A nanobody against an actinomycete sulfurtransferase, one variant at a time

The surface covered by this nanobody lay on a sulfurtransferase from Actinomycetes, possibly a single domain of a larger protein. It brought together an acidic helix near the N-terminus, a cluster of nonpolar side chains, and a loop near the C-terminus. All structures and outcomes described here were predicted by computer and have not been tested experimentally.

Target sequence: MGADALERVAVVVDARAPERFRGEAEPVDPVAGHVPGAVNVDTARNLDNHGHFRGAAELRELYAGVGATEGADVAAYCGSGVTATHDILAMEVAGIHSALFASSWSGWVADPEHPVERG

Starting nanobody: QVQLVETGGGLVQTGGSLRLSCKASGRTNRIKKMGWFRQAPGKERDFVAKISVAGGTTTYADSVKGRFTISRDNASNMVYLLMNNLKPEDTAVYYCAALHIFSSRPFTADGSSYWGQGTQVTVSS

Predicted complex (target, then binder):
């Protein structure tokens, strides 16, 4: 995703567990928290009780609840860039196109000039 | 999605002082750097000063070091440029600029994400 595309992103989805998002636990990186303005959808929320992706309508409602809708510019990240693809695939099932912020939390906090939010 | 509005420009005598203000509004949590550029007639837009949102690190152009001070009020999303010991060479339109948190571009005239409309500063002899 090019620089212009990232700057137009309306919704940034953090795919990590809620405690990492809130800054309550950070077992990997030196700084706890999340990208300013990000919303949290843990990958576990994409799955039903049997470990299958939820249906398109349910996923659409889930992501609409955090502002991620069809036609919106959406990006997703996680700790290191791997598990965010789970949220991206779930959004594709819901008809929502999104891009991967591949460097993710680890890449974000590697630059000390990047601001951080907690809570 | 971020709007920048400058105020505080005007006419001042050589050796005088002026404080510019820039109010950021909208999605201000999408900003990682803010600062000032200036453009004199017939010249390119030149860097003046910048401040990082994280940690408040400041950088100045050599031509203004020791005379200008940039500061930021996080609560109000205001950035200020205090200009002391003004010279006729400082005469320009001053622009507030901001760099998006996702931008990989340097904070330059070509790389900045958001711009204000500018405020005129005129330094008379």
């Amino acid at each position: 995703m090019g620089a212009d595309a990232l700057e137009r992103v309306a919704v940034v989805v953090d795919a990590r567990a809620p405690e990492r998002f809130r800054g309550e636990a950070e077992p990997v990186d030196p700084v706890a928290g999340h990208v300013p303005g990000a919303v949290n959808v843990d990958t576990a929320r994409n799955l039903d009780n049997h470990g299958h992706f939820r249906g398109a309508a349910e996923l659409r409602e889930l992501y609409a609840g955090v502002g991620a809708t069809e036609g919106a510019d959406v990006a997703a990240y996680c700790g290191s860039g791997v598990t965010a693809t789970h949220d991206i695939l779930a959004m594709e099932v819901a008809g929502i196109h999104s891009a991967l912020f591949a460097s993710s939390w680890s890449g974000w906090v590697a630059d000390p000039e990047h601001p951080v939010e907690r809570g | 999605q971020v709007q920048l509005v400058e105020t505080g420009g005007g006419l001042v005598q050589t050796g005088g002082s002026l404080r510019l203000s820039c109010k950021a509004s909208g999605r201000t949590n999408r900003i990682k750097k803010m600062g000032w550029f200036r453009q004199a007639p017939g010249k390119e837009r030149d860097f003046v000063a910048k401040i990082s949102v994280a940690g408040g690190t400041t950088t100045y152009a050599d031509s203004v070091k020791g005379r200008f001070t940039i500061s930021r009020d996080n609560a109000s999303n205001m950035v200020y440029l205090l200009m002391n010991n003004l010279k006729p060479e400082d005469t320009a339109v001053y622009y507030c600029a901001a760099l998006h948190i996702f931008s990989s571009r340097p904070f330059t005239a070509d790389g900045s994400s958001y711009w204000g409309q500018g405020t005129q500063v005129t330094v008379s002899s």

Residues are numbered sequentially along each chain, without an antibody numbering scheme, and mutations always refer to the binder.

In the starting model, the binder's CDR1 lay along the target's V9 and A10 and reached its H114 and P115. CDR2 met the target's E113, while CDR3 ran from the target's E7 to the nonpolar cluster around its W108. Each variant was built on, and compared with, the best design so far, called the incumbent.

The S52N/S103E variant was predicted to lose much of its affinity, and it had no reliable pose. In the incumbent, the binder's S52 in CDR2 hydrogen-bonded to the target's E113, and its S103 in CDR3 to the target's E7. Replacing a small hydrogen-bond donor with a glutamate beside another glutamate could well cause repulsion, although the pair of mutations left the cause open.

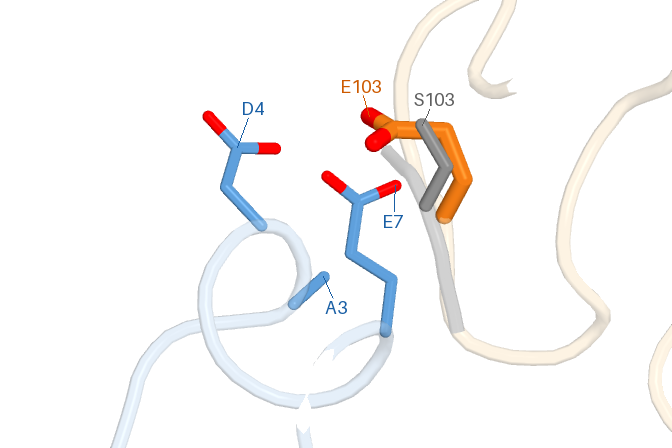
S103E near the target's A3, D4 and E7, with the old side chain gray, the new one orange and target residues blue, as in all close-ups. The close-ups each come from a single predicted structure, whose polar contacts are dashed; a bond that most other predictions lack is treated as absent in the text.

For I101V/F102N, the prediction was a large regression from the incumbent, with no dependable pose. The binder's I101 had rested on the target's W108 and P115, and its F102 on the target's L6, V12, V35, F101 and W108. Valine shortened one CDR3 side chain and asparagine replaced the other's ring with a small polar amide, so together they probably left this greasy patch poorly covered.

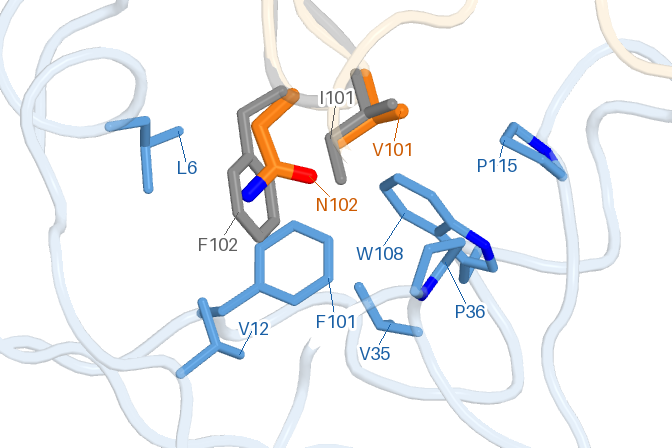
I101V/F102N laid onto the earlier design's pose, near the target's L6, V12, V35, W108 and P115.

Checked in silico, F102Y looked like a severe downgrade. The model could no longer place the binder with confidence, even though tyrosine only adds a hydroxyl to the ring. The likely explanation was that the nonpolar site around the target's L6, V12 and W108 offered that hydroxyl neither room nor a hydrogen-bond partner.

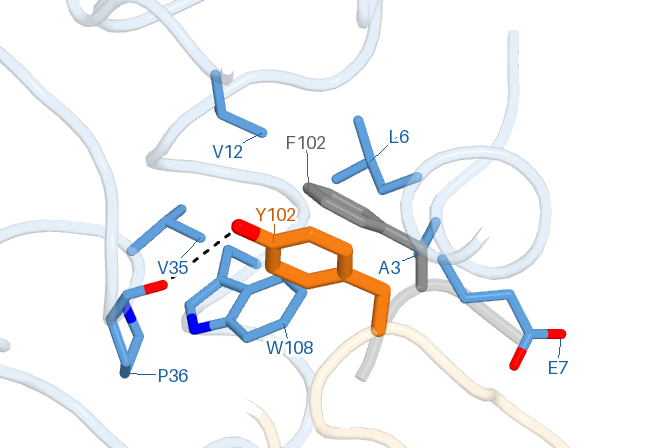
F102Y among the target's L6, E7, V12, V35 and W108.

I101D/Y114D, when placed in the incumbent, shifted predicted binding sharply for the worse, leaving no convincing pose. The binder's Y114 in CDR3 had made no consistent target contact, whereas its I101 had covered the target's W108 and P115. Burying a carboxylate against those rings means stripping away its water with little in return, which made I101D the more plausible cause.

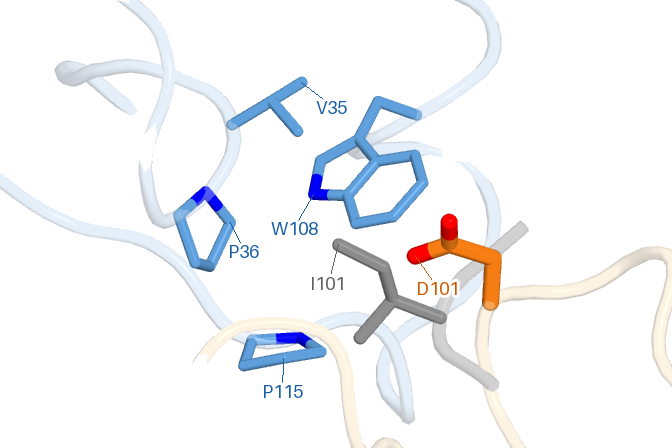
I101D laid onto the earlier design's pose, beside the target's V35, P36, W108 and P115.

N29S/R30V, compared with the incumbent, was predicted to reduce affinity greatly, and its placement became uncertain. In CDR1, the binder's N29 had only grazed the target's P36, G37 and E117, but its R30 had hydrogen-bonded to the backbone of the target's V9 and A10. A valine side chain cannot donate hydrogen bonds, so losing the arginine may have loosened the loop, though neither mutation was tried alone.

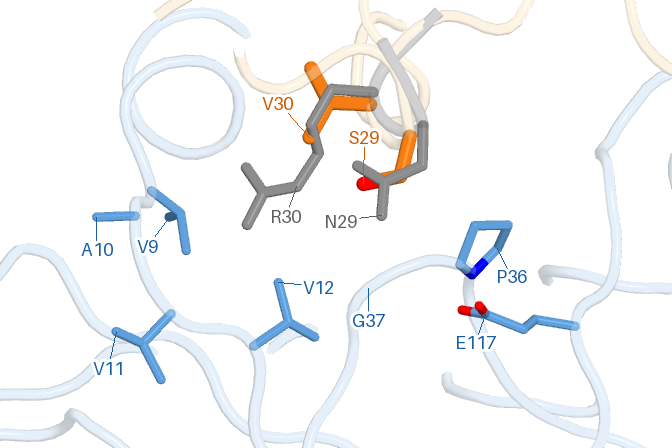
N29S/R30V near the target's V9, A10, P36, G37 and E117.

The V53P variant was expected to lose affinity. The binder's V53 in CDR2 had scarcely reached the target's P115, and proline now packed against both that residue and the target's E113. Elsewhere, however, the binder's A54 lost its packing on the target's E113, and its R27 lost packing on the target's A10. Proline restricts the backbone, and it may have gained local contact at the expense of the wider fit.

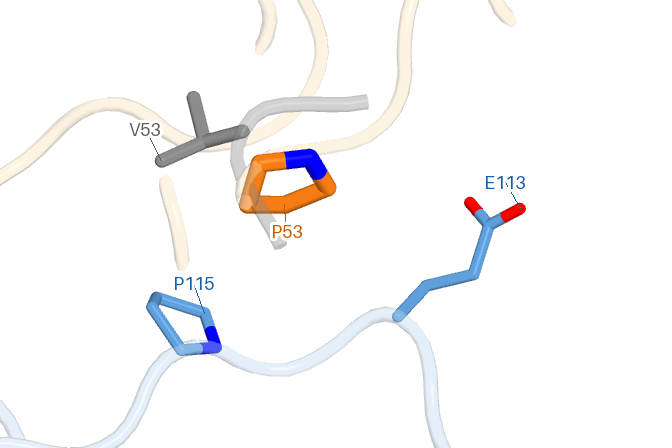
V53P beside the target's E113 and P115.

K32R/Y114D came out as a regression in predicted binding. The binder's K32 in CDR1 had hydrogen-bonded to the target's H114 and packed on its H114 and P115. Arginine kept only the H114 packing and formed a salt bridge with the target's D111, while binder position 114 still had no stable contact. The new salt bridge thus did not deliver a net gain. Because a pose survived here with Y114D, suspicion for the earlier collapse of I101D/Y114D fell more firmly on I101D.

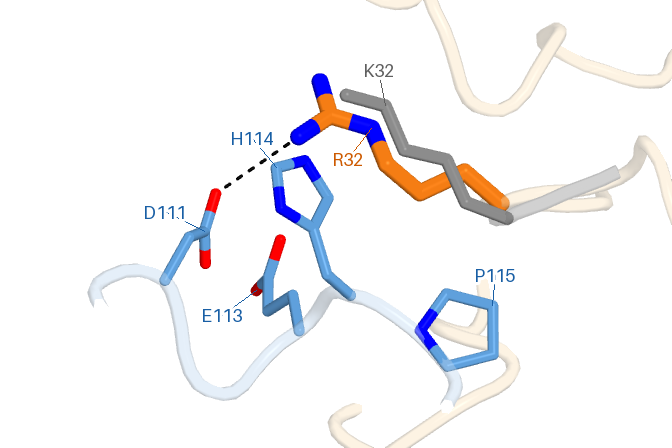
K32R near the target's D111, E113, H114 and P115.

A54H/I101T looked like a major downgrade in silico and yielded no trustworthy pose. The binder's small A54 had sat against the target's E113, and histidine might have crowded that spot. Threonine, meanwhile, offered the target's W108 and P115 a shorter, more polar side chain than isoleucine. Either mutation could have been responsible.

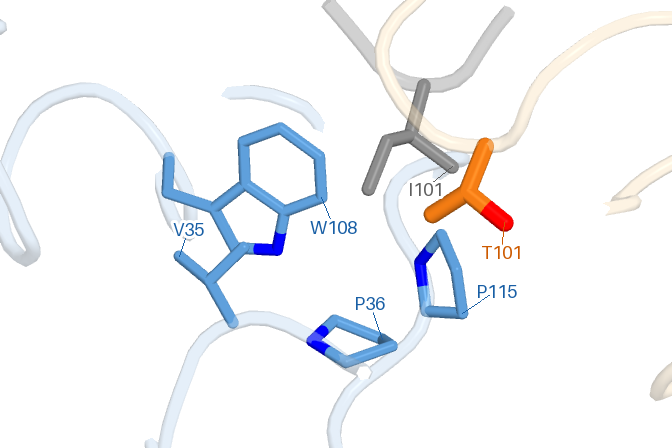
I101T beside the target's V35, P36, W108 and P115.

Placing S52N/A54E in the incumbent left predicted binding about where it was. The binder's N52 kept the hydrogen bond to the target's E113 but not the packing, and its E54 extended along the target's E113, H114 and P115. The binder's K32 lost its hydrogen bond to the target's H114, so gains and losses may have cancelled. The variant was not kept, but its tolerance of S52N pointed toward S103E as the trouble in the first variant.

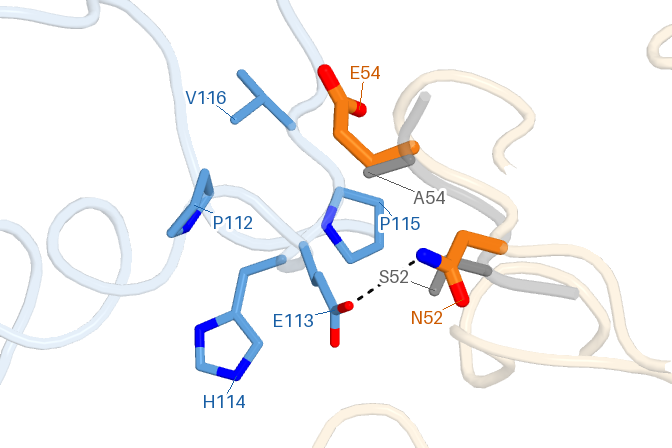
S52N/A54E along the target's P112, E113, H114 and P115.

I101M, compared with the incumbent, was predicted to enhance affinity. Methionine retained isoleucine's packing on the target's W108 and P115 and also reached its V35 and P36. A longer, unbranched and flexible side chain apparently suited this nonpolar surface. Elsewhere, the binder's N29 gained a hydrogen bond to the target's E117, and its K32 lost the one to the target's H114. This variant became the incumbent.

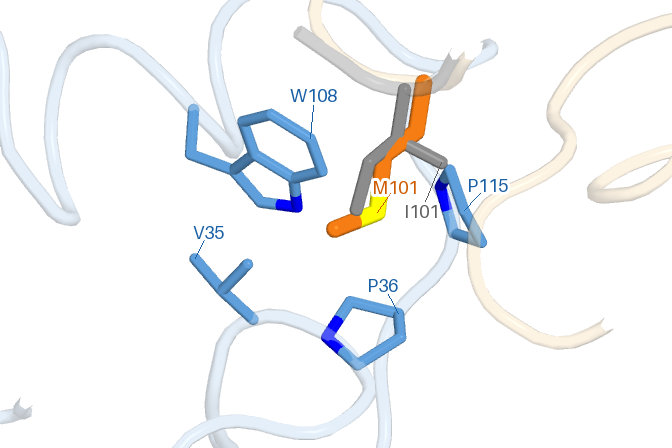
I101M against the target's V35, P36, W108 and P115.

The F102Y/R105E variant was predicted to suffer a large loss of affinity, with no settled pose. In the new incumbent, the binder's R105 in CDR3 formed salt bridges with the target's D4 and E7, so a glutamate there would be expected to turn attraction into repulsion. F102Y had already been very damaging by itself, however, so this result could not reveal the cost of reversing the charge.

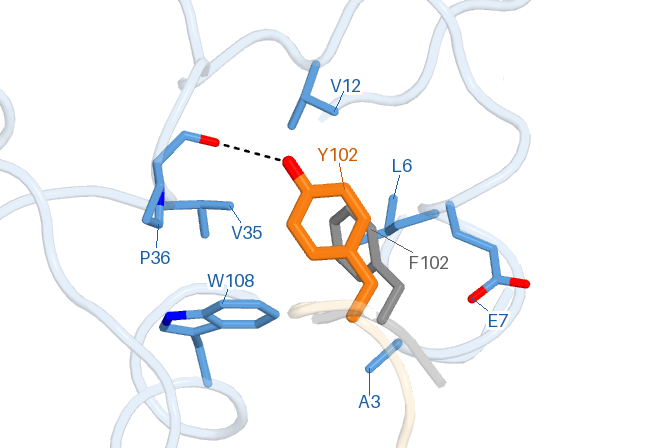
F102Y near the target's A3, L6, E7, V12 and W108.

For M101I/S113Y, the computed outcome was a steep regression, although a pose remained. Isoleucine withdrew from the target's V35 and P36. In CDR3, the binder's Y113 kept serine's hydrogen bond to the target's E7 and added packing there, but the binder's R105 lost its salt bridge to that glutamate. The binder's N29 also released the target's E117, while its K32 and S52 recovered their starting contacts. The drop exceeded the earlier gain from methionine, suggesting that tyrosine added a cost, perhaps by displacing the arginine.

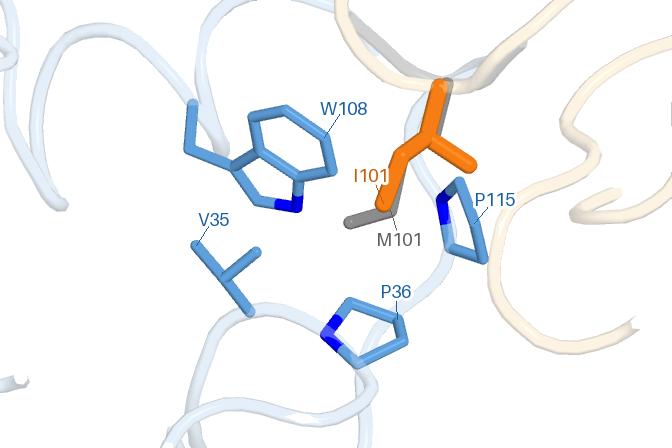
M101I beside the target's V35, P36, W108 and P115.

Checked computationally, F102D looked like a drastic downgrade, with no credible pose. The binder's phenylalanine had been nestled against the target's L6, E7, V12, F101 and W108. Aspartate removed the ring and brought a negative charge to a mostly nonpolar site bordered by a glutamate. Together with the tyrosine result, this suggested that the site needed a wholly nonpolar occupant.

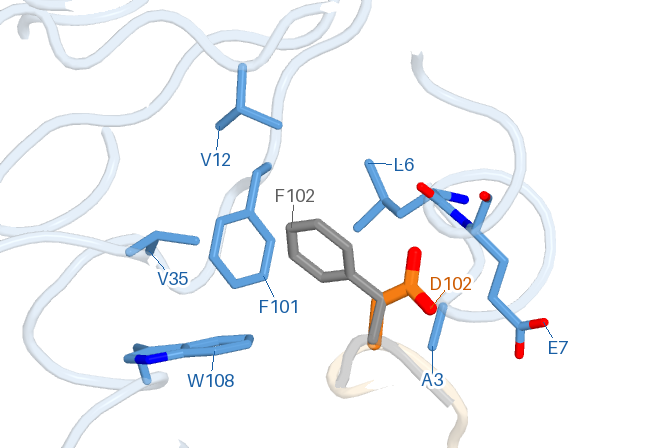
F102D laid onto the earlier design's pose, among the target's L6, E7, V12, F101 and W108.

G55R/H100N, when placed in the incumbent, shifted predicted binding favorably. The binder's G55 in CDR2 had made no lasting contact, whereas arginine packed on the target's P112. In CDR3, the binder's N100 kept histidine's packing on the target's E7 but lost the hydrogen bond to its backbone. The binder's R27 gained a hydrogen bond to the backbone of the target's V9, its F102 regained the target's V35, and its N29 lost the bond to the target's E117. Added packing may have outweighed the lost bonds, but neither mutation could be credited separately. Both were carried forward.

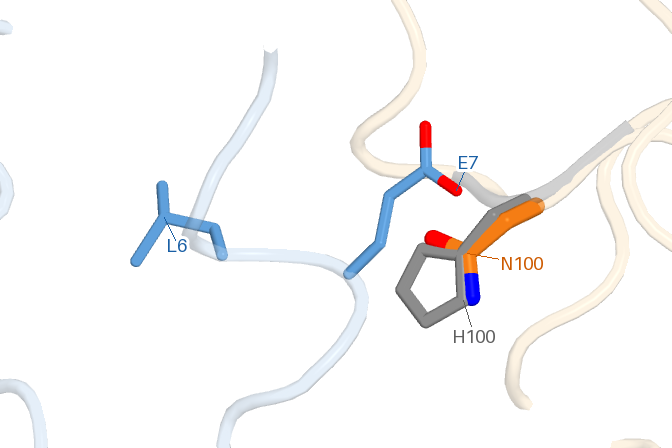
H100N beside the target's L6 and E7.

Relative to that incumbent, N100Y/S103L was predicted to reduce affinity sharply, and no clear pose emerged. Both binder positions faced the target's E7, with N100 packing against it and S103 hydrogen-bonding to it. Leucine could not supply that bond, and both replacements added bulk beside the helix. Lost bonding, crowding or both could have explained the result.

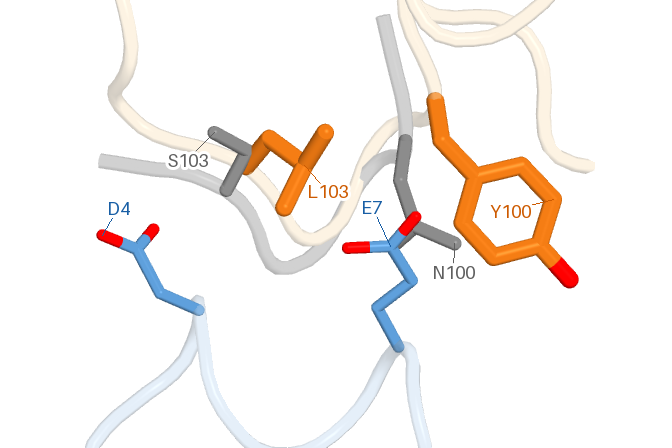
N100Y/S103L near the target's D4 and E7.

The N29K/S52G variant was expected to gain affinity. The binder's K29 kept asparagine's packing on the target's P36 and reached the target's E117, packing against it and forming a salt bridge. Binder position 52 only brushed the target's E113, whether serine or glycine. The long, positive lysine was therefore the likelier source of the gain, though it was not tested alone. This variant took over as the incumbent.

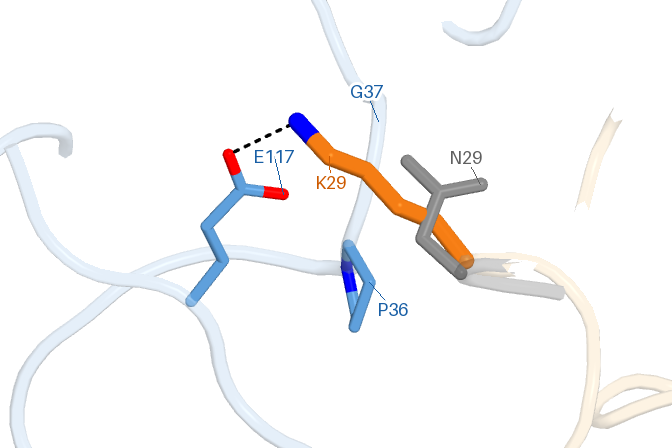
N29K near the target's P36, G37 and E117.

For G111S, the prediction was essentially no change from the incumbent. Neither glycine nor serine at this binder position in CDR3 made a persistent target contact, which fitted the neutral outcome. The mutation was not retained.

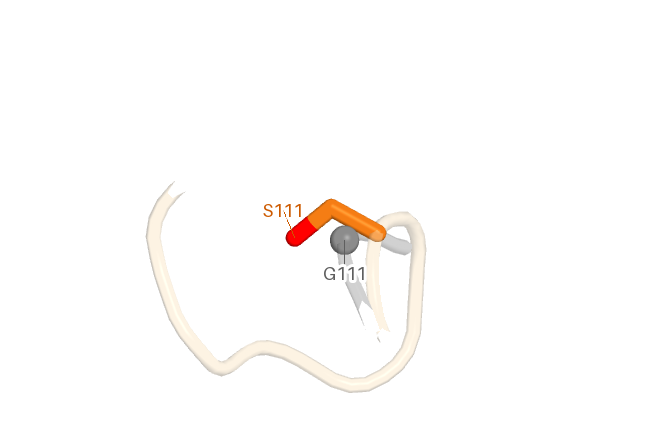
G111S, with no target residue close enough to be drawn.

The best design overall carried N29K/S52G/G55R/H100N/I101M. It had a confidently modelled interface and was predicted to bind far better than the starting nanobody.

Final nanobody: QVQLVETGGGLVQTGGSLRLSCKASGRTKRIKKMGWFRQAPGKERDFVAKIGVARGTTTYADSVKGRFTISRDNASNMVYLLMNNLKPEDTAVYYCAALNMFSSRPFTADGSSYWGQGTQVTVSS

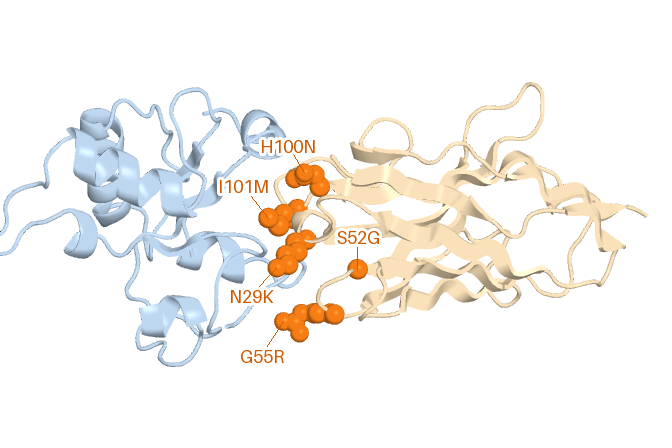
The whole final complex, with the target pale blue, the binder pale orange and the side chains that differ from the start shown as orange spheres.

Above all, the predictions favored nonpolar CDR3 side chains over the target's hydrophobic cluster. At binder position 102 they favored phenylalanine against the target's L6, V12, V35, F101 and W108, and even tyrosine was a costly substitute. At binder position 101 they favored methionine, long enough to span the target's V35, P36, W108 and P115. Variants with shorter or polar residues at either position fared badly.

Around that core, the favored designs met the target's acids with positive charges or small donors: the binder's K29 at the target's E117, its R105 at the target's D4 and E7, and its S103 at the target's E7. They also kept the binder's R27 and R30 along the backbone of the target's V9 and A10, its K32 on the target's P115, and its R55 on the target's P112. These preferences rested on contacts and paired mutations, and so were less certain. Binder positions 52 and 111 seemed more forgiving. The predictions argued against proline at binder position 53 and, more tentatively, against arginine at binder position 32 and added bulk or negative charge facing the target's E7.